The target is an ABM domain-containing protein from the Agaricales, an order of mushroom-forming fungi. The site is mostly helical, with a few loop residues, and the binder is an antibody Fv.

Target sequence: MGGFEDVPAQTKSGRVITVATLKINPGKEAYFEELITTTKNHALSDKEPGTFTYRTTRVLDKNGKPTGEYIIFEEYAGKAGFQEHAAQPPLQAIMAEKDVIASINLEFADEF

Starting Fv: VH: EVQLQQSGAELVKPGASVKLSCTASGFTITSYWMHWVKQRPEQGLEWIGRIFLMFGNTKYDPKFQGKATITADTSSNTAYLQLSSLTSEDTAVYYCARGVYMEYWGQGTTLTVSS VL: DIVLTQSQKFMSTSVGDRVSVTCKASQNVDKFLAWYQQKPGQSPKALIYSVSKRYSGVPDRFTGSGSGTDFTLTISNVQSEDLAEYFCQQFLFDPVTFGGGTKLEIK

Co-folded model of the target and the binder:
């Protein structure tokens, strides 16, 4: 699970902001968008009370065209909220796909 | 070569407890969901619960809360299912399975609860 | 709990036939629907995940389809080794649930 172990134990705000940058293998974008949309809907439901923000975005080029990269903006009730989200079925289904995601980068931030 | 090797058949008396084991090879159980599933001949497959050690997460079907306890030991790479206060309704084959899609299954353990 | 209904408990067919096993969910499970094969005396074996995606080593005569609440496993050109019970399973919502199973017999 690349980078999930790096979640900070504490933040001054009490929240963990996560910025996930994903590169998707060519031809797999539509499938990824289906899976991440289900993940988003689950994350923002009453099943995940520790998730406050989950925004799925397509990266655009200079002409406003999707590049095949995605940025997911996330906000959780501390490390515990992040870990509960990470353990949910929709996210784990995406992480189990071997031929969909080319790379993931996770950055963790504290709002000030 | 992912394998899940389960402990042998058990014959136990009503009221007792039993602890079934599922030892993994070819992967580290910490990084995967490990499920337990009950099968009776006429009742089909029933999910008992899962453990996901990476995030300290254990989930149960409410029907099995108080009956089943799922644990795991990273040093032996083994998941466990403990069943308490056994009755004839607990007579079944019990499977462990790995992953969000239950893509790998153990061979099953037959539990017989008989007076 | 999400109830998965496989309305046909038993189906009988001949080698070379085409059969369809149905599964109806009590609510929308999106793409989180899988199919398993269990041959007599064996553990379940995963066939299909995400409605329609086959695992490596699963023959392409096994196809999954459906959307929303209605799902189908189709076996074309049935072979004698396809004698088994077939289960659907959803995993979007806890608790994980299985269909009641469909036993396929070969005449």
């Amino acid at each position: 699970m690349g980078g999930f172990e790096d979640v900070p134990a504490q933040t001054k705000s009490g929240r963990v902001i996560t910025v996930a940058t994903l590169k998707i293998n060519p031809g797999k974008e539509a499938y990824f968008e289906e899976l991440i949309t289900t993940t988003k809907n689950h994350a923002l439901s009453d099943k995940e009370p520790g998730t406050f923000t989950y925004r799925t975005t397509r990266v655009l080029d200079k002409n406003g065209k999707p590049t095949g990269e995605y940025i997911i903006f996330e906000e959780y009730a501390g490390k515990a909220g992040f870990q509960e989200h990470a353990a949910q079925p929709p996210l784990q289904a995406i992480m189990a796909e071997k031929d969909v995601i080319a790379s993931i980068n996770l950055e963790f931030a504290d709002e000030f | 070569e992912v394998q899940l090797q389960q402990s042998g058949a058990e014959l136990v008396k009503p009221g007792a407890s039993v602890k079934l084991s599922c030892t993994a090879s070819g992967f580290t159980i910490t990084s995967y969901w490990m499920h337990w599933v009950k099968q009776r001949p006429e009742q089909g497959l029933e999910w008992i619960g899962r453990i996901f050690l990476m995030f300290g997460n254990t989930k149960y079907d409410p029907k099995f809360q108080g009956k089943a306890t799922i644990t795991a030991d990273t040093s032996s790479n083994t998941a466990y299912l403990q069943l308490s206060s056994l009755t004839s309704e607990d007579t079944a084959v019990y499977y462990c399975a790995r992953g969000v899609y239950m893509e790998y299954w153990g061979q099953g353990t037959t539990l017989t609860v008989s007076s | 709990d999400i109830v998965l209904t496989q309305s046909q408990k038993f189906m009988s067919t001949s080698v070379g036939d085409r059969v369809s096993v149905t599964c109806k969910a009590s609510q929308n499970v999106d793409k989180f629907l899988a199919w398993y094969q269990q041959k007599p005396g064996q553990s379940p074996k995963a066939l299909i995940y995400s409605v329609s995606k086959r695992y490596s080593g699963v023959p392409d005569r096994f196809t999954g389809s459906g959307s929303g609440t209605d799902f189908t496993l189709t076996i074309s050109n049935v072979q004698s080794e396809d004698l088994a019970e077939y289960f659907c399973q959803q995993f979007l919502f806890d608790p994980v649930t299985f269909g009641g199973g469909t036993k396929l017999e070969i005449k």

Numbering runs sequentially along each chain. Every structure here, and every gain, loss or tie, is a computational estimate, not a measurement.

We begin with Y to F at heavy-chain position 101, where the tyrosine rests on target A93 and A96. In the model, this appears to enhance binding, and it becomes the working design. The phenylalanine keeps both contacts, while light-chain S50 and K53 now reach target E97 and light-chain F32 meets target L35. Dropping the hydroxyl probably suits this nonpolar patch.

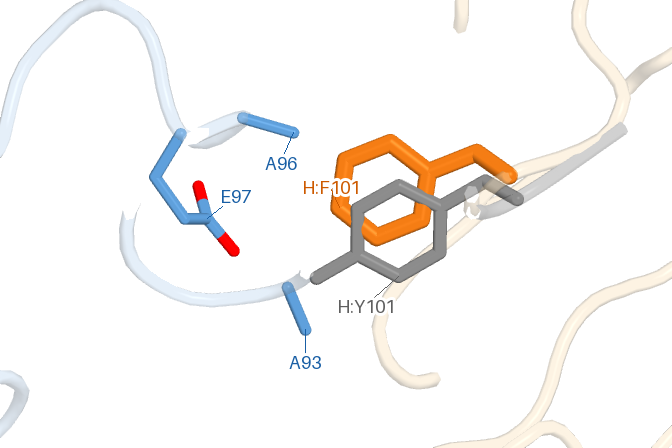
Heavy-chain Y to F at position 101 near target A93, A96 and E97, with the old side chain gray, the new one orange and target residues blue. In every panel, a dashed line is a polar contact in that particular model; only those that persist from model to model count as bonds in the text.

Next comes F to G at heavy-chain position 55, whose ring lies against target F4, Q83 and A86. The predicted complex seems far more loosely bound, and no reliable pose emerges. Glycine presumably leaves that surface uncovered and loosens the loop, so F55 stays.

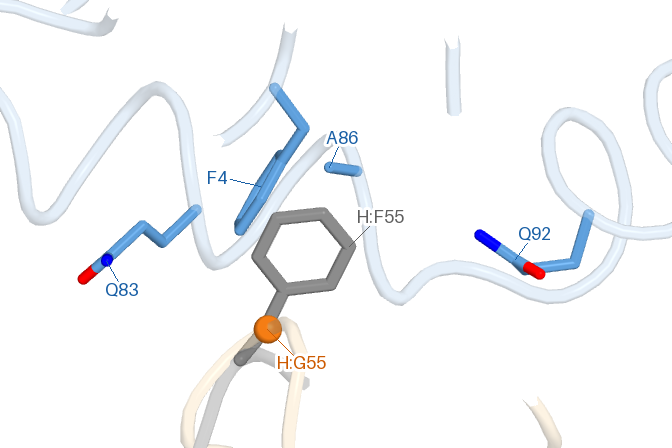
Heavy-chain F to G at position 55, with target F4, Q83, A86 and Q92.

This step pairs two heavy-chain mutations: F to W at position 52, which contacts target A87 and Q92, and F back to Y at position 101, over target A93 and A96. The modeled binder plausibly binds about the same, and neither is kept. Both rings retain their partners and the tyrosine hydrogen-bonds to the target A93 backbone, but the light-chain bonds to target E97 disappear. The effects may offset each other.

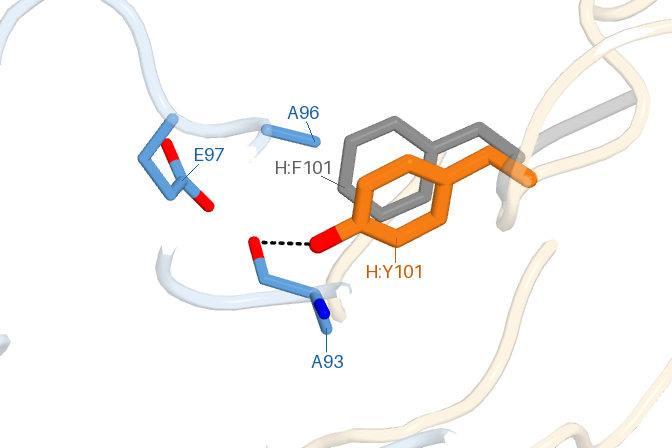
Heavy-chain F to Y at position 101, with target A93, A96 and E97.

Now we try S to E at light-chain position 50, where the serine hydrogen-bonds to target E97. The predicted effect is weaker binding, so the serine remains. The glutamate finds a hydrogen bond to target Y31 but puts its negative charge beside E97, a likely repulsion.

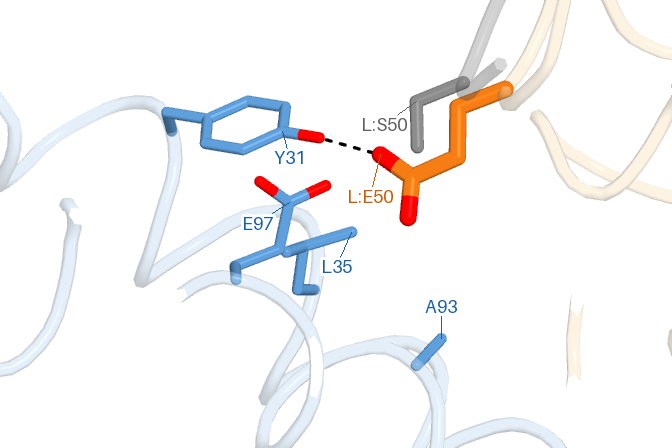
Light-chain S to E at position 50, with target Y31, L35, A93 and E97.

Then comes F to W at light-chain position 91, which sits against target A93. The computed interaction suffers, and the mutation is dropped. Tryptophan still touches A93 and heavy-chain V100 gains target A96, but the light chain loses its contacts with target L35 and E97. The larger ring may shift its neighbors.

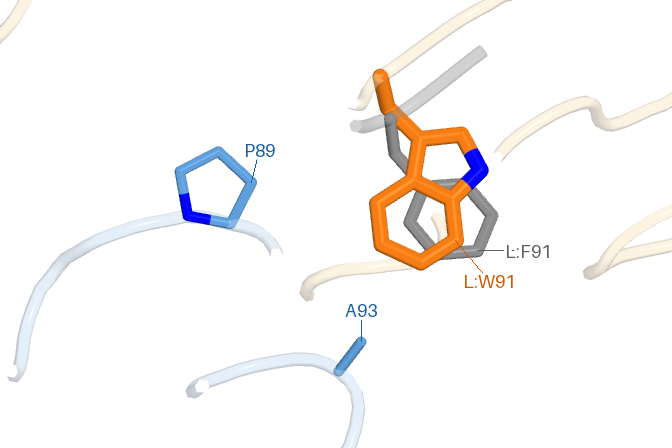
Light-chain F to W at position 91, with target P89 and A93.

The next step combines S to D at heavy-chain position 31, which has no consistent target contact, with K to R at light-chain position 31, which forms a salt bridge with target E34. Predicted binding is up, and both join the working design. The aspartate makes no lasting contact, while the arginine keeps the bridge and also lies against target Y31, though a few other light-chain contacts fade. Arginine's broad, flat tip could explain the gain, but neither mutation is tested alone.

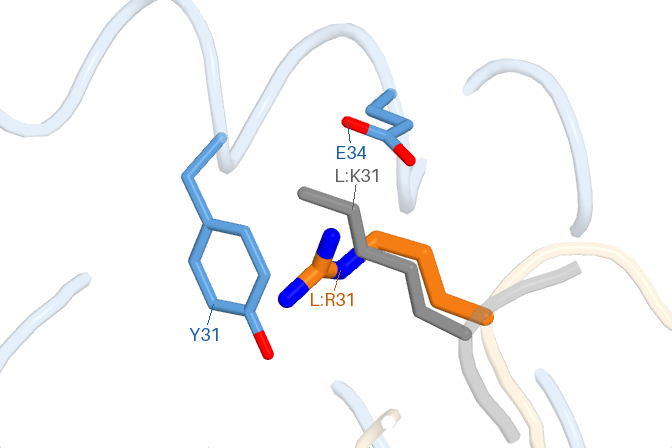
Light-chain K to R at position 31, with target Y31 and E34.

Another pair is R to K at heavy-chain position 50, which grazes target A87 and P89, and F to H at light-chain position 91, now only brushing target P89 and A93. In the model they appear to impair binding severely, and both are discarded. No dependable pose remains, and such slight contacts do not explain why.

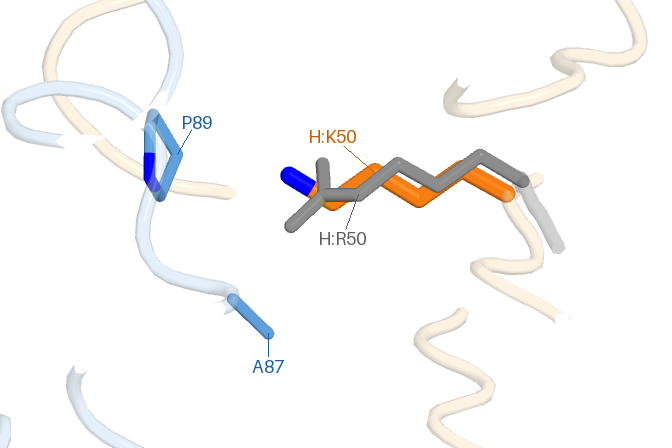
Heavy-chain R to K at position 50, with target A87 and P89.

We next combine F to I at heavy-chain position 52, against target A87 and Q92, with F to Y at light-chain position 93, against target H42. The modeled complex seems more loosely bound, so neither carries forward. The tyrosine keeps H42, but the isoleucine loses Q92 and heavy-chain F55 loses target Q83. That suggests trouble at position 52, without isolating it.

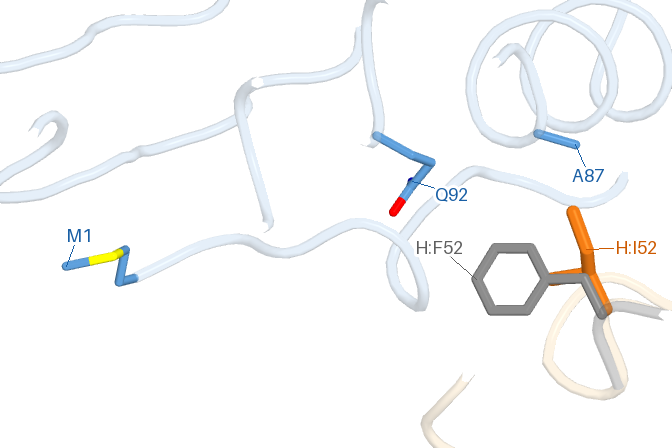
Heavy-chain F to I at position 52, with target M1, A87 and Q92.

With F to Y at light-chain position 32, we alter a ring nestled among target L35, T38, P90 and A93. This variant is predicted to bind far worse and is set aside. The tyrosine loses L35 and P90, and light-chain L92 slips off target T38. This largely nonpolar pocket probably cannot accommodate a hydroxyl.

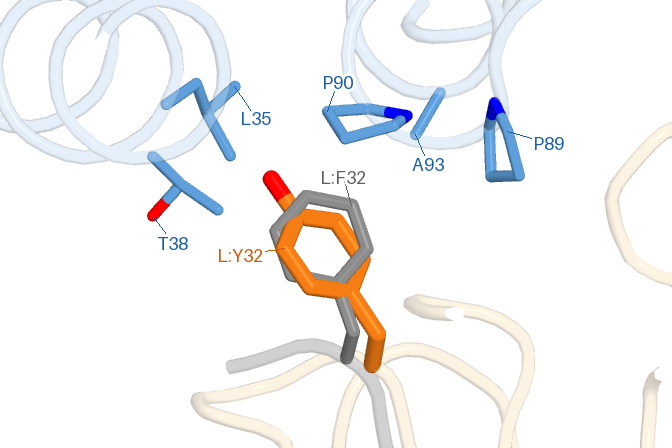
Light-chain F to Y at position 32, with target L35, T38, P89, P90 and A93.

We return to the light-chain ring that skims target P89 and A93, with F to R at position 91. The expected effect is much weaker binding, with no trustworthy pose, so the phenylalanine stays. Since tryptophan also fares poorly, this ring may support the surrounding loops through a fit that neither extra bulk nor charge preserves.

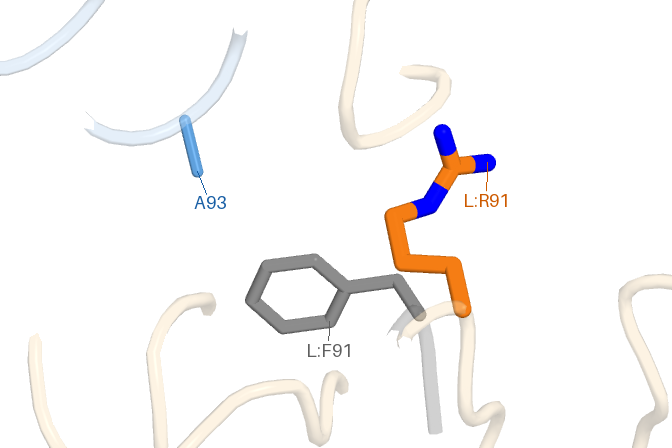
Light-chain F to R at position 91, with target A93.

Next is W to Y at heavy-chain position 33, where the tryptophan covers target Q88, P89 and Q92. The computed interaction benefits, and the working design takes the tyrosine. It hydrogen-bonds to the backbone of target A87 and Q88 and lies against A87, P89 and Q92, while heavy-chain R50 and V100 close onto P89. A smaller ring with a well-placed hydroxyl seems to allow a closer fit.

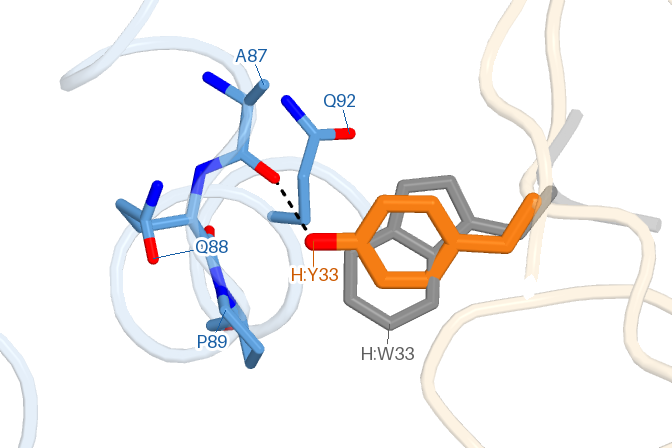
Heavy-chain W to Y at position 33, with target A87, Q88, P89 and Q92.

We revisit the contact with target A87 and Q92 through F to L at heavy-chain position 52. Predicted binding is about flat, and the phenylalanine is retained. Leucine reaches both partners, which isoleucine does not, so reach and shape may matter more here than aromaticity.

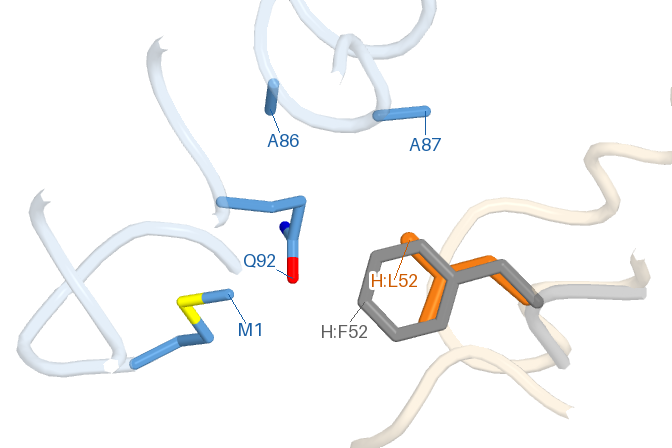
Heavy-chain F to L at position 52, with target M1, A86, A87 and Q92.

Now F to Y at light-chain position 93 is tried alone, on a ring touching target H42 and K47. It appears to leave modeled binding essentially unaffected and is not adopted. Both contacts persist. Although the background has changed, this points toward the isoleucine as the liability in the earlier pair.

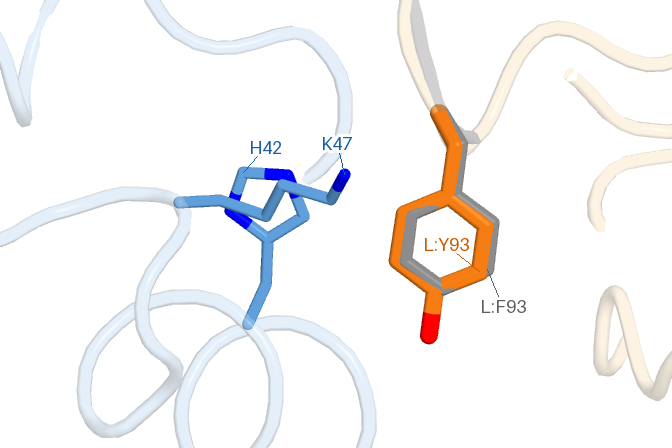
Light-chain F to Y at position 93, with target H42 and K47.

F to Y at light-chain position 32 is then repeated in the updated working design, where the ring still meets target L35, T38, P90 and A93. The predicted complex seems far more loosely bound, and F32 stays. This time no convincing pose forms, reinforcing the inference that the pocket disfavors a hydroxyl.

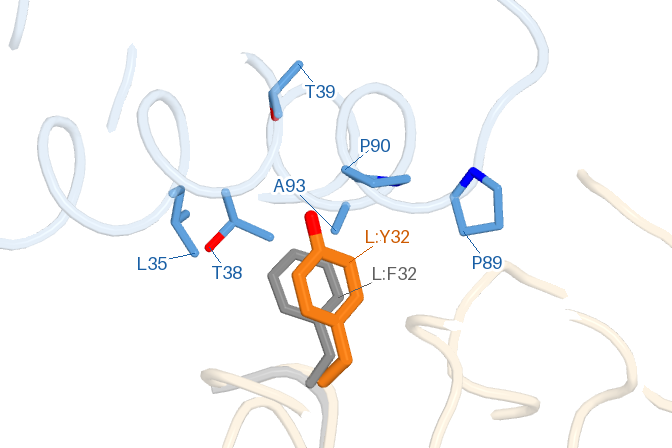
Light-chain F to Y at position 32, laid onto the earlier design's pose, with target L35, T38, T39, P89, P90 and A93.

With Y to S at heavy-chain position 33, we replace the residue that bonds to the backbone of target A87 and Q88 and covers P89 and Q92. The modeled binder plausibly binds worse, so the tyrosine remains. Serine holds no steady contact, and heavy-chain V100 loses target A93. The hydroxyl apparently needs the ring to carry it within reach.

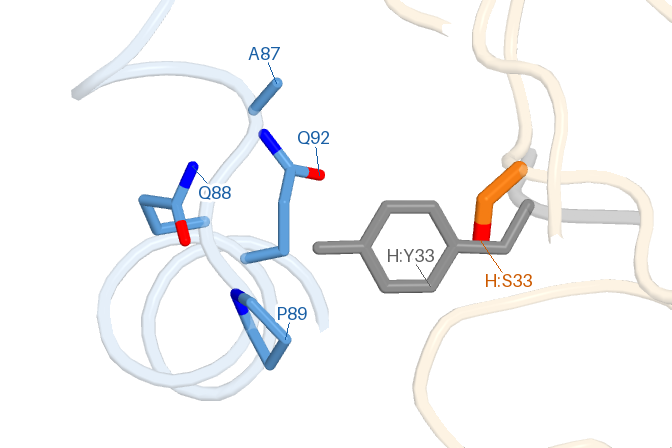
Heavy-chain Y to S at position 33, with target A87, Q88, P89 and Q92.

Then we try K to N at light-chain position 53, where the lysine touches target Y31, forms a salt bridge with E97 and sits near the like-charged K28. Predicted binding is neither appreciably stronger nor weaker, and the lysine stays. Asparagine hydrogen-bonds to target Y31, while light-chain Y49 and S50 lose their hydrogen bonds to the target. Relief of repulsion may balance these losses and that of the bridge.

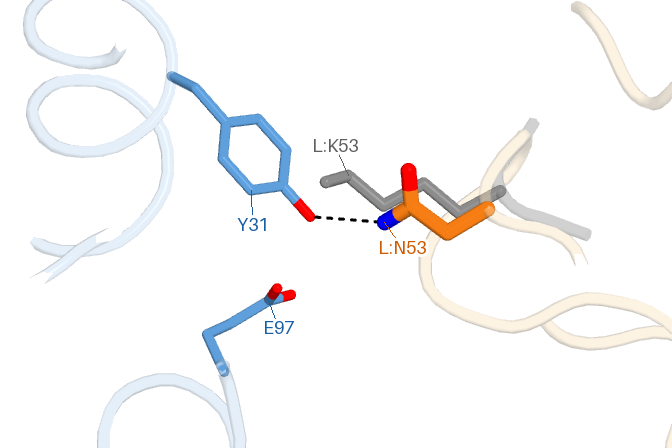
Light-chain K to N at position 53, with target Y31 and E97.

Nearby, Y to N at light-chain position 49 changes a framework residue that leans on and hydrogen-bonds to target E97. The computed interaction is largely unaffected, and the working design is unchanged. Asparagine makes no stable contact, and light-chain S50 and K53 release target Y31, so these contacts probably contribute little.

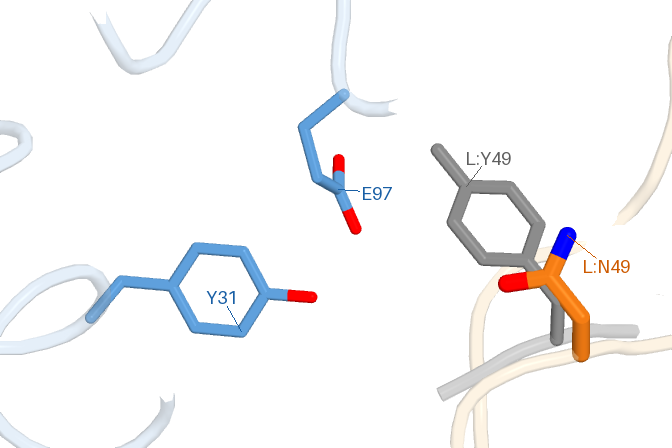
Light-chain Y to N at position 49, with target Y31 and E97.

We also try F to I at heavy-chain position 101, the ring over target A93 and A96. Predicted binding is sharply down, and the mutation is rejected. Isoleucine keeps no regular contact, heavy-chain R50 loses target P89, and heavy-chain M54 loses target M1. Hydrophobicity alone seems insufficient, since phenylalanine and tyrosine both span these alanines while the shorter, branched side chain does not.

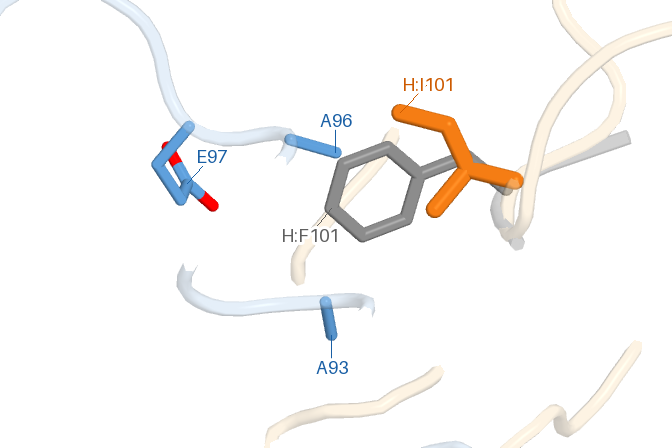
Heavy-chain F to I at position 101, with target A93, A96 and E97.

The best design carries heavy-chain D31, Y33 and F101 and light-chain R31. It is predicted to bind far better than the start, with a confidently modeled interface.

Final Fv: VH: EVQLQQSGAELVKPGASVKLSCTASGFTITDYYMHWVKQRPEQGLEWIGRIFLMFGNTKYDPKFQGKATITADTSSNTAYLQLSSLTSEDTAVYYCARGVFMEYWGQGTTLTVSS VL: DIVLTQSQKFMSTSVGDRVSVTCKASQNVDRFLAWYQQKPGQSPKALIYSVSKRYSGVPDRFTGSGSGTDFTLTISNVQSEDLAEYFCQQFLFDPVTFGGGTKLEIK

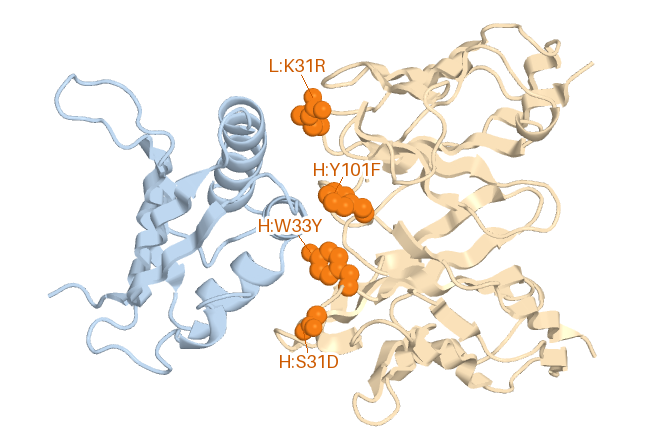
The final complex, with the target pale blue, the binder pale orange and side chains that differ from the start as orange spheres.

For this target, the predictions favor well-fitted rings on nonpolar surfaces. Three phenylalanines appear to carry the interface: heavy-chain F55 against target F4, Q83 and A86, heavy-chain F101 across target A93 and A96, and light-chain F32 among target L35, T38, P90 and A93. Heavy-chain position 33 does best with tyrosine, whose hydroxyl reaches the target backbone, and light-chain position 91 prefers phenylalanine despite its slight contact. Light-chain R31 facing target E34 is favored, though only tested alongside heavy-chain D31. There is latitude for leucine at heavy-chain position 52, tyrosine at light-chain position 93, and asparagine at light-chain position 49 or 53. The predictions argue against stripping away the main rings, adding a hydroxyl at light-chain position 32, putting bulk or charge at light-chain position 91, and placing an acid beside target E97.